The target is a type II toxin-antitoxin system RelE/ParE family toxin from unclassified Erythrobacter; the sequence shown may be only one domain of it.

Target sequence: MRLVVRPSVRRDLALIWTDTANRWGIDQADAYVAAINARFGGIADFPSSYPEYRSKRAAFRKAASGEHLIFYVVTADRVEVVRVLHNRMDVDEMLG

Starting binder sequence: SIAVLEAQIEENKKELEELLKKYGDDPAVQKHKRQYEKEMQEAKDAAEEADESEDNIKAYLIRVLVLTFRLILMIEQVIAAKAAQ

Structure prediction before any mutation:
């Protein structure tokens, strides 16, 4: 299935990379972001295989990668990655 | 899928091209660009030594995606640092 990544995900990944690099170094940050991108491929291949998450505003699906959750929606012809959020964040507020 | 990764790389390369057109003469940007080119060549060399399995092709494309993403981030950080001065 075709995958689209929203611009907000780019900002999420930039913050994740920067925090990981500051804490554990560039090699670890590269590997961590690589794992998230590999999960995008799994989501595109099997978009219905991950749990649903319902916010006050909309229904999403969520897939884990490390300490982060990848929130996405499935339409008739594509998967849209909406956010990548730390698993301790207030998801309803952040999904907005 | 491979097509998904290729599309994401193409989007990053378009953005990177615009940033390099505008800021590519900056010495700090050039330093990051040289490191990026070195790491891209290393990724290509490693991919040529690997079996052409789907998993290995995906691993190469993911590495390219991360490297293009990181160079964009480094250029943006150079711009932000200069604006703060």
């Amino acid at each position: 299935m075709r995958l689209v990544v929203r611009p907000s995900v780019r900002r999420d990944l930039a913050l994740i990379w920067t925090d990981t690099a500051n804490r554990w170094g560039i090699d670890q940050a590269d590997a961590y972001v690589a794992a998230i991108n590999a999960r995008f491929g799994g989501i595109a291949d099997f978009p219905s295989s991950y749990p649903e998450y319902r916010s006050k505003r909309a229904a999403f699906r969520k897939a884990a990668s490390g300490e982060h959750l990848i929130f996405y929606v499935v339409t008739a012809d594509r998967v849209e990655v909406v956010r990548v959020l730390h698993n301790r964040m207030d998801v309803d507020e952040m999904l907005g | 899928s491979i097509a998904v990764l290729e599309a994401q790389i193409e989007e990053n390369k378009k953005e990177l091209e615009e940033l390099l057109k505008k800021y590519g003469d900056d010495p700090a940007v050039q330093k990051h660009k040289r490191q990026y080119e070195k790491e891209m060549q290393e990724a290509k060399d490693a991919a040529e030594e690997a079996d052409e399995s789907e998993d290995n092709i995906k691993a190469y494309l993911i590495r390219v995606l991360v490297l293009t993403f990181r160079l964009i981030l480094m250029i943006e950080q150079v711009i932000a640092a200069k604006a703060a001065q």

Every structure and every ranking below comes from computer prediction; nothing here has been measured in a laboratory.

The first candidate changes one residue in helix 1 of the starting binder: Gln8→Met. How does replacing a polar side chain with a flexible nonpolar one affect the ranking?

Prediction: The candidate ranks better than the starting design. Gln8 only grazes the target's Val5, Asn37 and Phe40, whereas Met8 rests firmly against the target's Leu3 and Phe40. A likely reason is that a nonpolar side chain suits these nonpolar neighbors better than an amide does. Elsewhere, the binder's Val4 gains contact with the target's Ala44, while Arg70 loses its contact with Ile26. Met8 is carried forward in the best design so far.

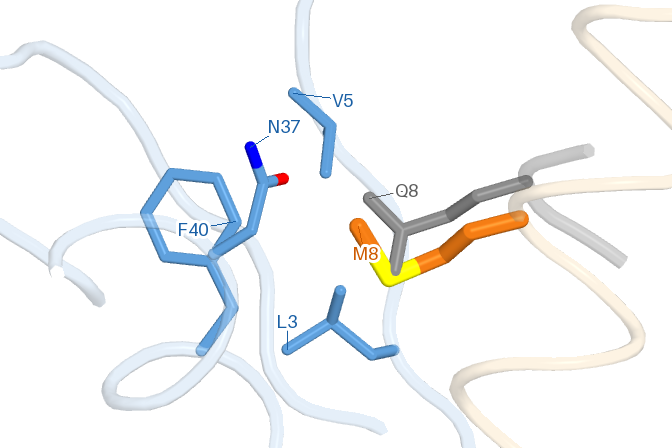
Close-up of Gln8→Met, with the old side chain in gray, the new one in orange, and the target's Leu3, Val5, Asn37 and Phe40 in blue. The close-ups each come from a single predicted structure, whose polar contacts are dashed; only those that persist from model to model count as bonds in the text.

Helix 3 of the binder carries an arginine at position 70. What happens with Arg70→Tyr, which trades a positive charge for an aromatic ring with a hydroxyl group?

Prediction: This candidate is predicted to bind more weakly than the best design so far. Arg70 lies against the target's Trp17 and Asp30 and forms a salt bridge with Asp30. Tyr70 has no lasting contact with the target, and the binder settles in a different pose. Tyrosine cannot replace the positive charge that pairs with Asp30, which probably contributes to the loss. Arg70 stays.

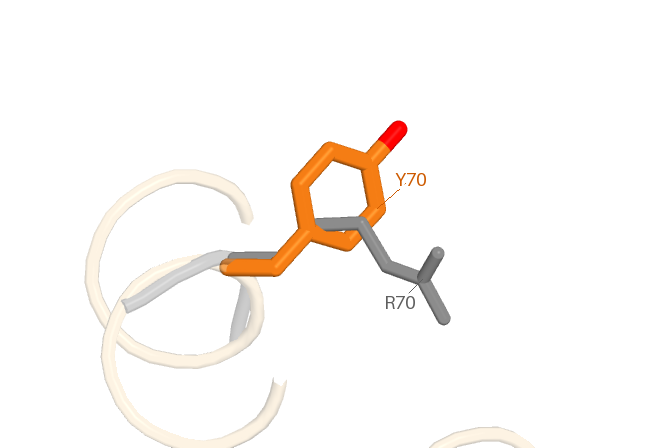
Close-up of Arg70→Tyr, with the old binder laid onto the new pose and no target residue near enough to be drawn.

Lys58 is also in helix 3 of the binder. If Lys58→Ala removes most of its side chain along with its charge, does the ranking move?

Prediction: It does, and the candidate ranks worse than the best design so far. Lys58 has only a loose contact with the target's Asp45 in that design, and Ala58 has no steady contact at all. The pose also shifts. Losing a positive charge near an acidic residue may matter even where the contact is weak, though the changed pose makes the cause hard to isolate. Lys58 is kept.

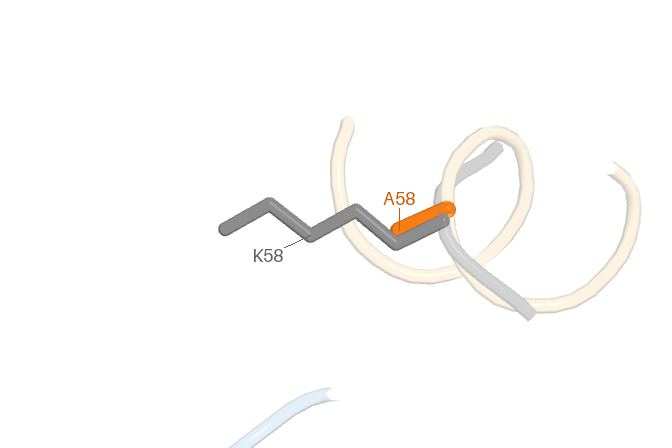
Close-up of Lys58→Ala, with the old binder laid onto the new pose and no target residue near enough to be drawn.

At position 66 in helix 3, the binder has a compact valine. Would Val66→Tyr, a much larger aromatic side chain, be accommodated?

Prediction: The candidate underperforms the best design so far in silico by a large margin. Val66 sits against the target's Asp30, Val33 and Ala34. With Tyr66, the model no longer places the binder with confidence, so no new contacts can be read reliably. The added bulk is a plausible cause, since valine already fits among these residues. Val66 remains in place.

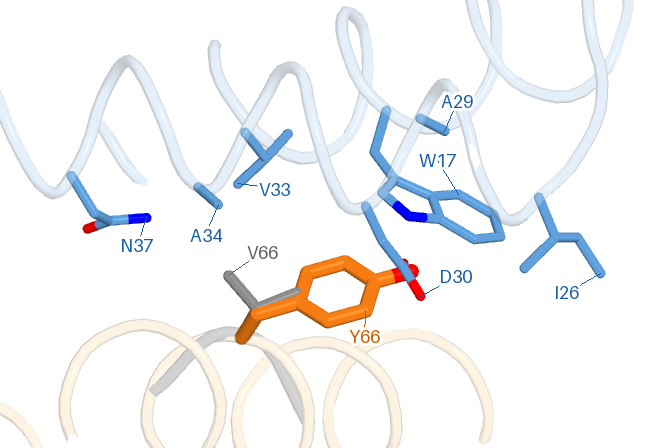
Close-up of Val66→Tyr, with the variant laid onto the earlier design's pose and the target's Trp17, Ile26, Ala29, Asp30, Val33, Ala34 and Asn37 drawn.

Now consider Phe69→Met in helix 3, which exchanges an aromatic ring for a flexible, still nonpolar chain. Is the ring essential?

Prediction: The candidate ranks about level with the best design so far. Phe69 touches the target's Leu13, Ala14, Trp17 and Val33; Met69 instead meets Arg10, Arg11 and Ala14, in a different pose. Both side chains are large and nonpolar, which may help explain why the change is tolerated. The contacts do not show why two different poses should rank so similarly. With no gain predicted, Phe69 is retained.

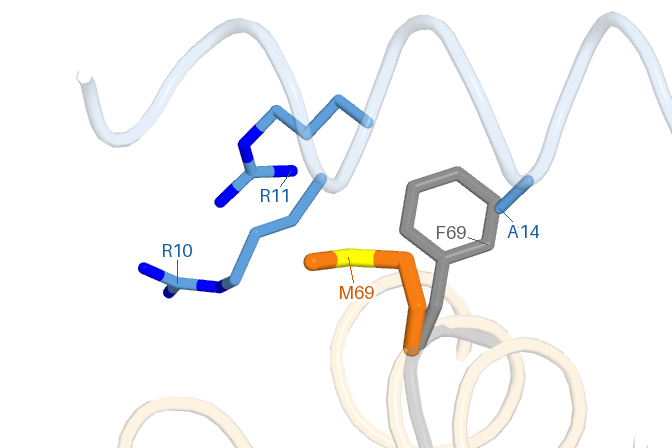
Close-up of Phe69→Met, with the old binder laid onto the new pose and the target's Arg10, Arg11 and Ala14 drawn.

Position 70 of the binder comes up again, this time with Arg70→Val. Can a short, branched nonpolar side chain do the work of arginine?

Prediction: It is predicted to bind much more weakly than the best design so far. Arg70's contacts with the target's Trp17 and Asp30 disappear, including the salt bridge to Asp30, and Val70 finds no steady partner in a changed pose. Valine is both uncharged and much shorter than arginine, so the loss of charge and reach is a reasonable explanation. Arginine stays at 70.

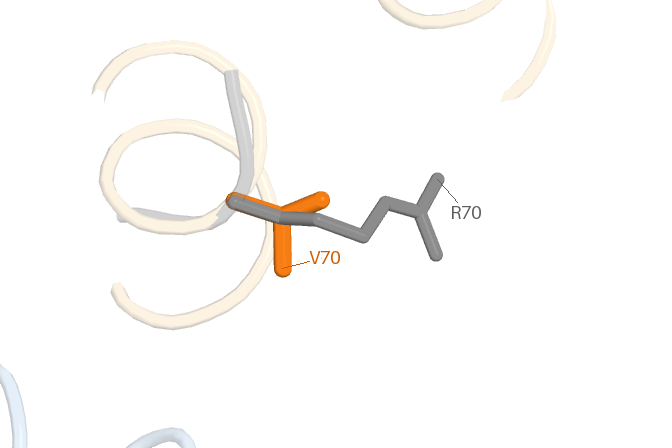
Close-up of Arg70→Val, with the old binder laid onto the new pose and no target residue near enough to be drawn.

Does a longer nonpolar side chain fare differently at the same place? The substitution is Arg70→Leu.

Prediction: This candidate also ranks worse than the best design so far, although the drop is smaller than valine's. Leu70 only brushes the target's Thr18, in a different pose, and the former contacts with Trp17 and Asp30 are gone. Leucine cannot form the salt bridge with Asp30, a shortfall it shares with valine and tyrosine. The contacts do not explain the difference in size between these losses. Arg70 is again kept.

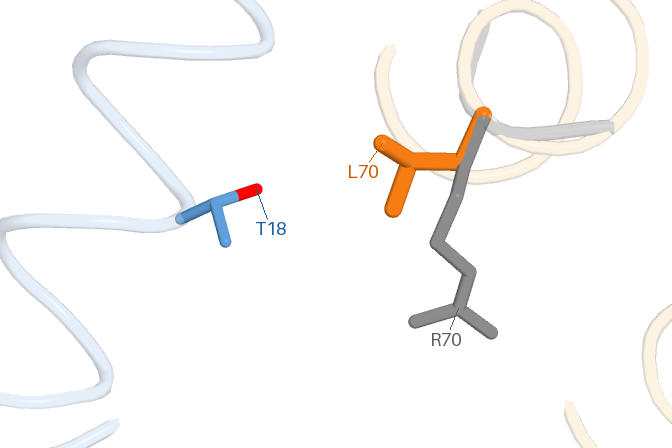
Close-up of Arg70→Leu, with the old binder laid onto the new pose and the target's Thr18 drawn.

Ile62 is another nonpolar residue on the binder's helix 3. What does Ile62→Phe do by adding an aromatic ring there?

Prediction: The candidate ranks far worse than the best design so far. Ile62 nestles against two small target residues, Ala34 and Ala38. Once phenylalanine replaces it, the predicted placement of the binder becomes unreliable. The larger ring may be too bulky for the space that isoleucine fills, but without a dependable pose this remains an inference. Ile62 is unchanged in the best design.

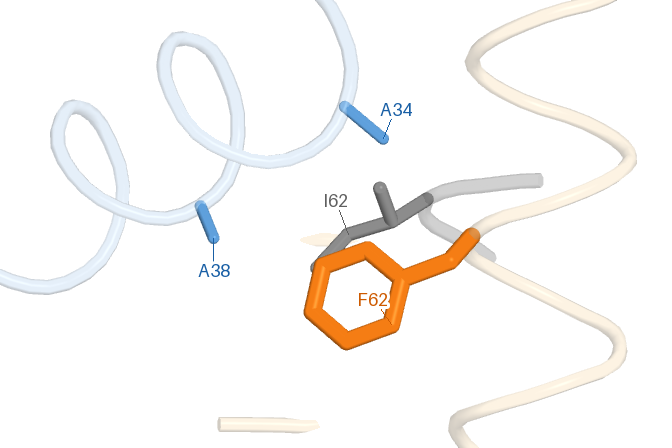
Close-up of Ile62→Phe, with the target's Ala34 and Ala38 drawn.

Back on helix 1, the binder has Leu5. How does Leu5→Tyr, which adds both an aromatic ring and a hydroxyl group, alter the prediction?

Prediction: The candidate outperforms the best design so far in silico. Leu5 has only a slight contact with the target's Asn37. The Tyr5 side chain forms a hydrogen bond with the backbone of the target's Ala38 and also lies against Ala38 and Gly41. Tyrosine's ability to combine ring contact with hydrogen bonding probably accounts for the gain, even though Met8 loses its contact with Leu3. The best design so far now carries both Met8 and Tyr5.

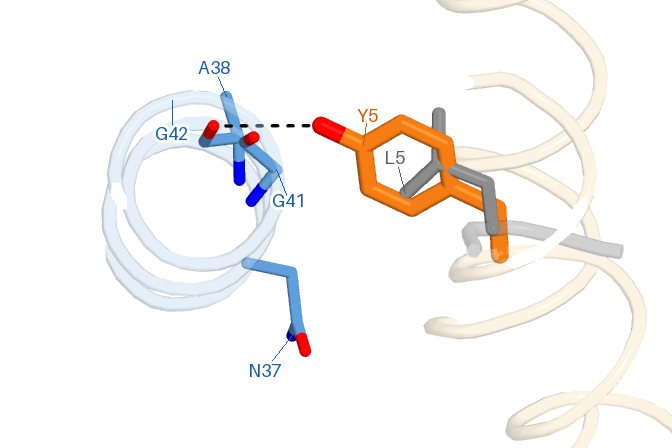
Close-up of Leu5→Tyr, with the target's Asn37, Ala38, Gly41 and Gly42 drawn.

With those two substitutions in place, position 66 is tested with an even larger aromatic residue: Val66→Trp. Does the site accept it?

Prediction: No; the candidate is predicted to bind far more weakly than the best design so far. Valine's contacts with the target's Asp30, Val33 and Ala34 give way to a binder placement in which the model has little confidence. Tyrosine had a similarly large penalty here, so excess size is a reasonable shared explanation. Val66 stays.

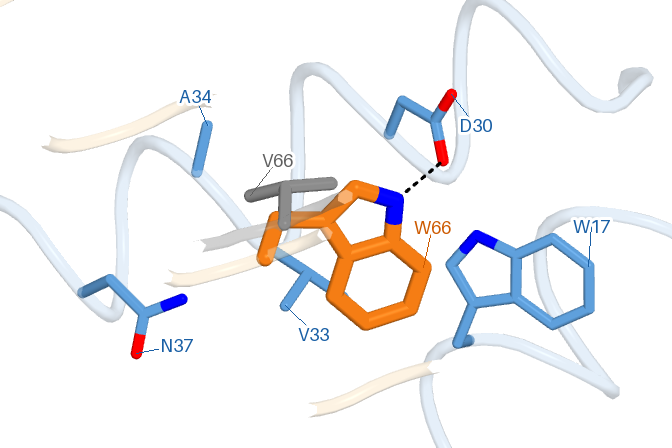
Close-up of Val66→Trp, with the target's Trp17, Asp30, Val33, Ala34 and Asn37 drawn.

Leu65 lies in helix 3 of the binder. Is Leu65→Asp, a change from nonpolar to negatively charged, helpful or harmful?

Prediction: The candidate ranks worse than the best design so far. Leu65 rests against the target's Asn37, while Asp65 forms a hydrogen bond with that same residue. Met8 also gains contact with Asn37, and the binder's Asn12 gains a hydrogen bond to the target's Arg10. These added contacts do not explain the poorer ranking; one possibility is that losing leucine's nonpolar surface costs more than they return. Leu65 is retained.

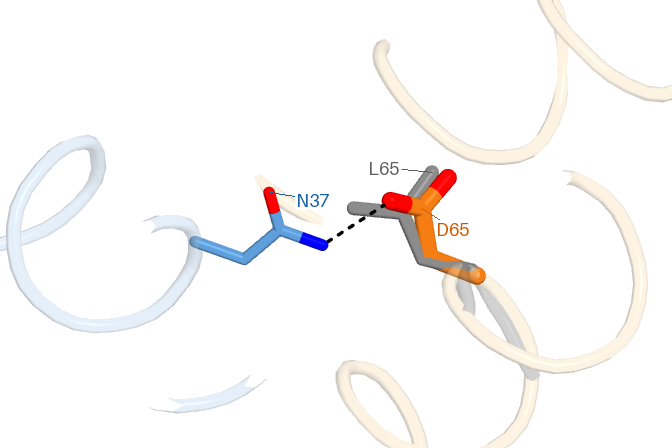
Close-up of Leu65→Asp, with the target's Asn37 drawn.

Position 58 can also be changed without removing its charge. What follows from Lys58→Arg?

Prediction: The ranking is essentially unchanged from the best design so far. Lys58 loosely approaches the target's Asp45, and Arg58 makes no steady contact. Both side chains are positively charged, which may be why this exchange is tolerated while alanine ranked worse, although alanine was tested before Tyr5 was present. The substitution offers no predicted advantage, so lysine remains.

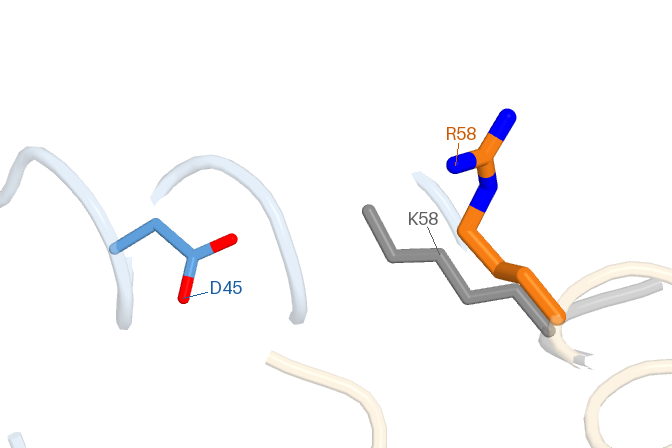
Close-up of Lys58→Arg, with the target's Asp45 drawn.

Could an aromatic ring without a hydroxyl group work at position 70? The next candidate carries Arg70→Phe.

Prediction: It underperforms the best design so far by a wide margin in silico. In that design, Arg70 contacts the target's Trp17, Ile26 and Asp30 and keeps its salt bridge with Asp30. Phe70 leaves the model without a trustworthy pose. Phenylalanine may suit Trp17, but it has no charge to pair with Asp30, which is a likely part of the problem. Arg70 is kept.

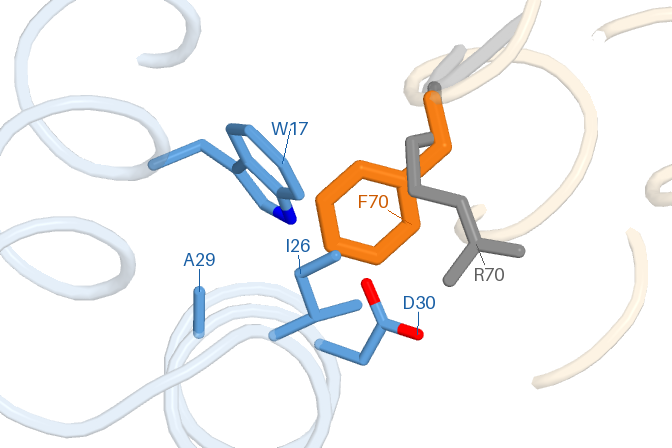
Close-up of Arg70→Phe, with the variant laid onto the earlier design's pose and the target's Trp17, Ile26, Ala29 and Asp30 drawn.

Glu15 belongs to helix 1 of the binder. Does shortening this acidic side chain through Glu15→Asp make a difference?

Prediction: Hardly any; the candidate ranks on a par with the best design so far. Glu15 forms a salt bridge with the target's Arg10, and Asp15 forms one too. Keeping the negative charge probably explains why the shorter side chain is tolerated. Since the ranking does not improve, Glu15 stays in the design.

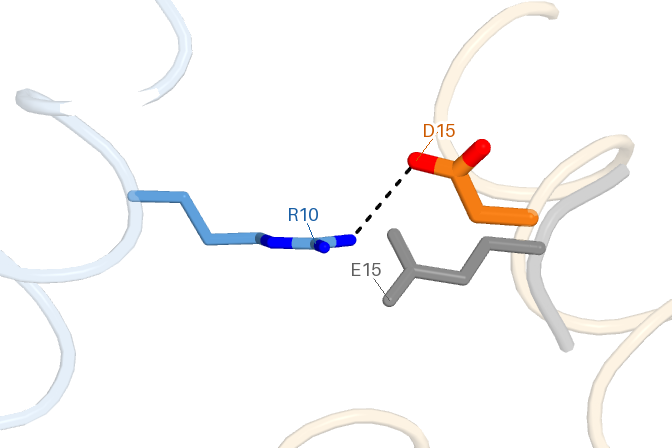
Close-up of Glu15→Asp, with the target's Arg10 drawn.

Glutamine is polar like arginine but carries no charge. Is polarity enough for Arg70→Gln?

Prediction: Apparently not, as this candidate ranks far worse than the best design so far. The contacts of Arg70 with the target's Trp17, Ile26 and Asp30 are replaced by an uncertain placement of the whole binder. Glutamine cannot supply the positive charge for a salt bridge with Asp30, so polarity alone seems a poor substitute. Arginine is retained once more.

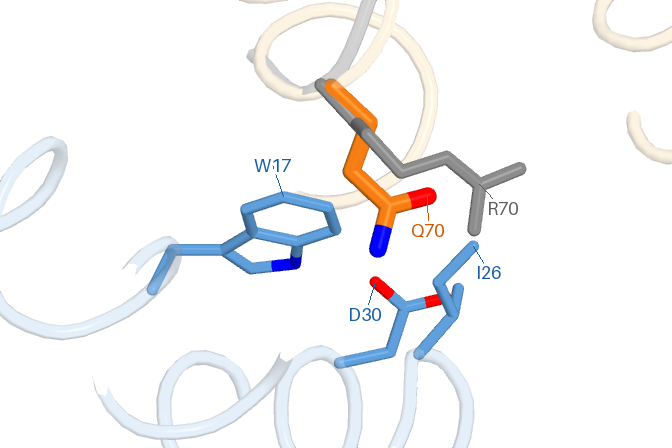
Close-up of Arg70→Gln, with the variant laid onto the earlier design's pose and the target's Trp17, Ile26 and Asp30 drawn.

Further along helix 3, Leu73→Phe replaces one nonpolar side chain with a larger, aromatic one. Does the binder benefit?

Prediction: The candidate is predicted to bind more weakly than the best design so far. Leu73 and Phe73 both lie against the target's Ala14 and Trp17, so the listed contacts do not explain the decline. The bulkier ring may fit less comfortably, but that is only a tentative inference. Leu73 is kept.

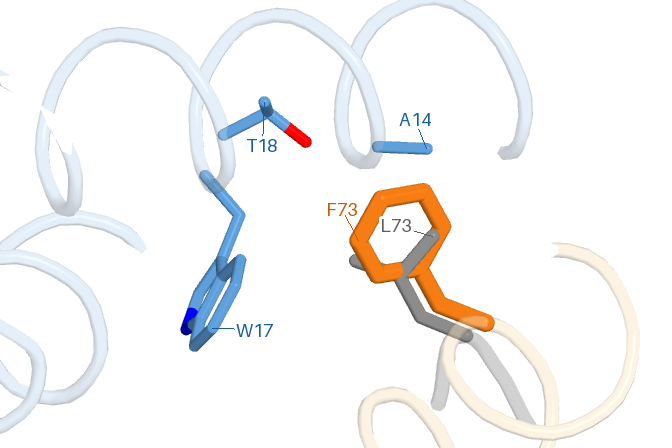
Close-up of Leu73→Phe, with the target's Ala14, Trp17 and Thr18 drawn.

Tyr5 in helix 1 can be exchanged for a still larger aromatic residue that can also hydrogen bond. What is the effect of Tyr5→Trp?

Prediction: The candidate ranks far worse than the best design so far. Tyr5 hydrogen bonds to the backbone of the target's Ala38; Trp5 does so to the backbone of Asn37 instead. Both touch Ala38 and Gly41. The similar contacts do not account for so large a drop, though tryptophan's extra size may be a factor. Tyr5 remains.

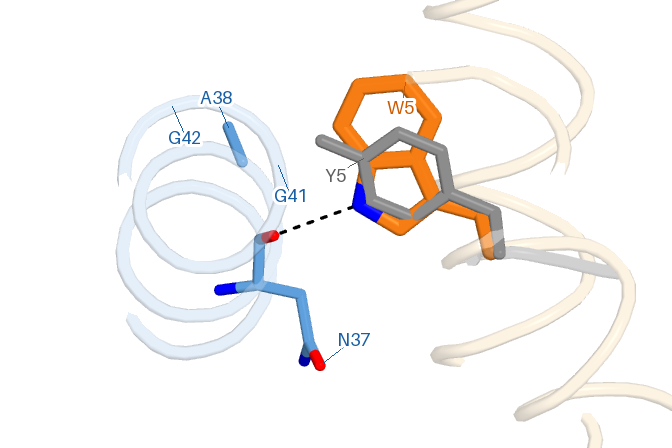
Close-up of Tyr5→Trp, with the target's Asn37, Ala38, Gly41 and Gly42 drawn.

What if position 70 receives the largest aromatic side chain, through Arg70→Trp?

Prediction: The result is a much worse ranking than that of the best design so far. Arg70's contacts with the target's Trp17, Ile26 and Asp30 are lost from view because the model cannot place the variant confidently. Tryptophan offers a broad ring system but no positive charge for Asp30, which may explain part of the loss. The best design keeps Arg70.

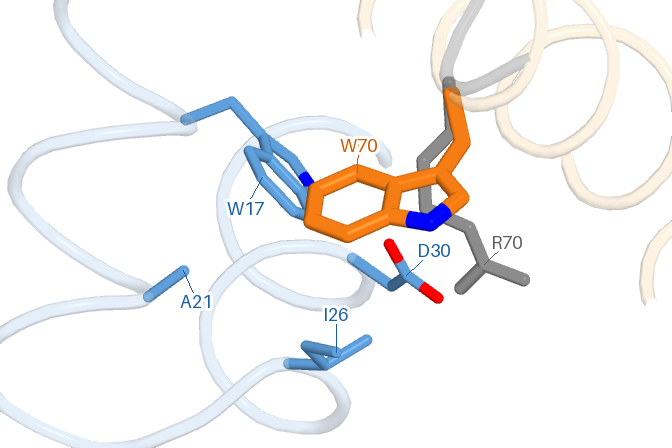
Close-up of Arg70→Trp, with the variant laid onto the earlier design's pose and the target's Trp17, Ala21, Ile26 and Asp30 drawn.

The overall best design is therefore the starting binder with Leu5→Tyr plus Gln8→Met. It ranks far better than the start, and its predicted interface is confident.

Final binder sequence: SIAVYEAMIEENKKELEELLKKYGDDPAVQKHKRQYEKEMQEAKDAAEEADESEDNIKAYLIRVLVLTFRLILMIEQVIAAKAAQ

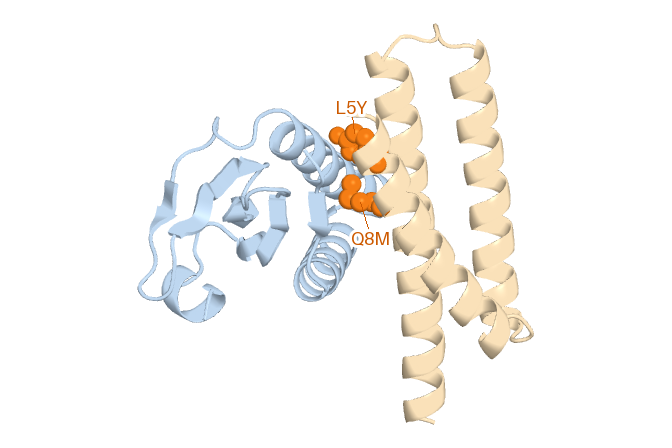
The whole final complex, with the target in pale blue, the binder in pale orange, and the side chains that differ from the start shown as orange spheres.

What does this target want from a binder? The predictions favor a largely nonpolar helix 3 with a few well-placed charges. Val66 and Ile62 meet the target around Val33, Ala34 and Ala38, and the larger aromatic residues tried at these two positions fare badly. Leu73 is favored over phenylalanine beside Ala14 and Trp17, while position 69 tolerates either phenylalanine or methionine. Leu65 is preferred to aspartate near Asn37.

Charge matters most clearly at position 70: arginine pairs with the target's Asp30, and all six uncharged replacements rank worse. A positive charge also seems useful at 58, near Asp45, and a negative one at 15, facing Arg10, where either acidic residue serves. Arg63 forms another salt bridge with Asp30, but its importance is untested.

On helix 1, the predictions favor methionine over glutamine at 8, against Phe40, and tyrosine at 5, where it joins a hydrogen bond to Ala38's backbone with contact to Ala38 and Gly41. Tryptophan at 5 is best avoided. The broader caution is that neither more bulk nor more listed contacts guarantees a better predicted binder.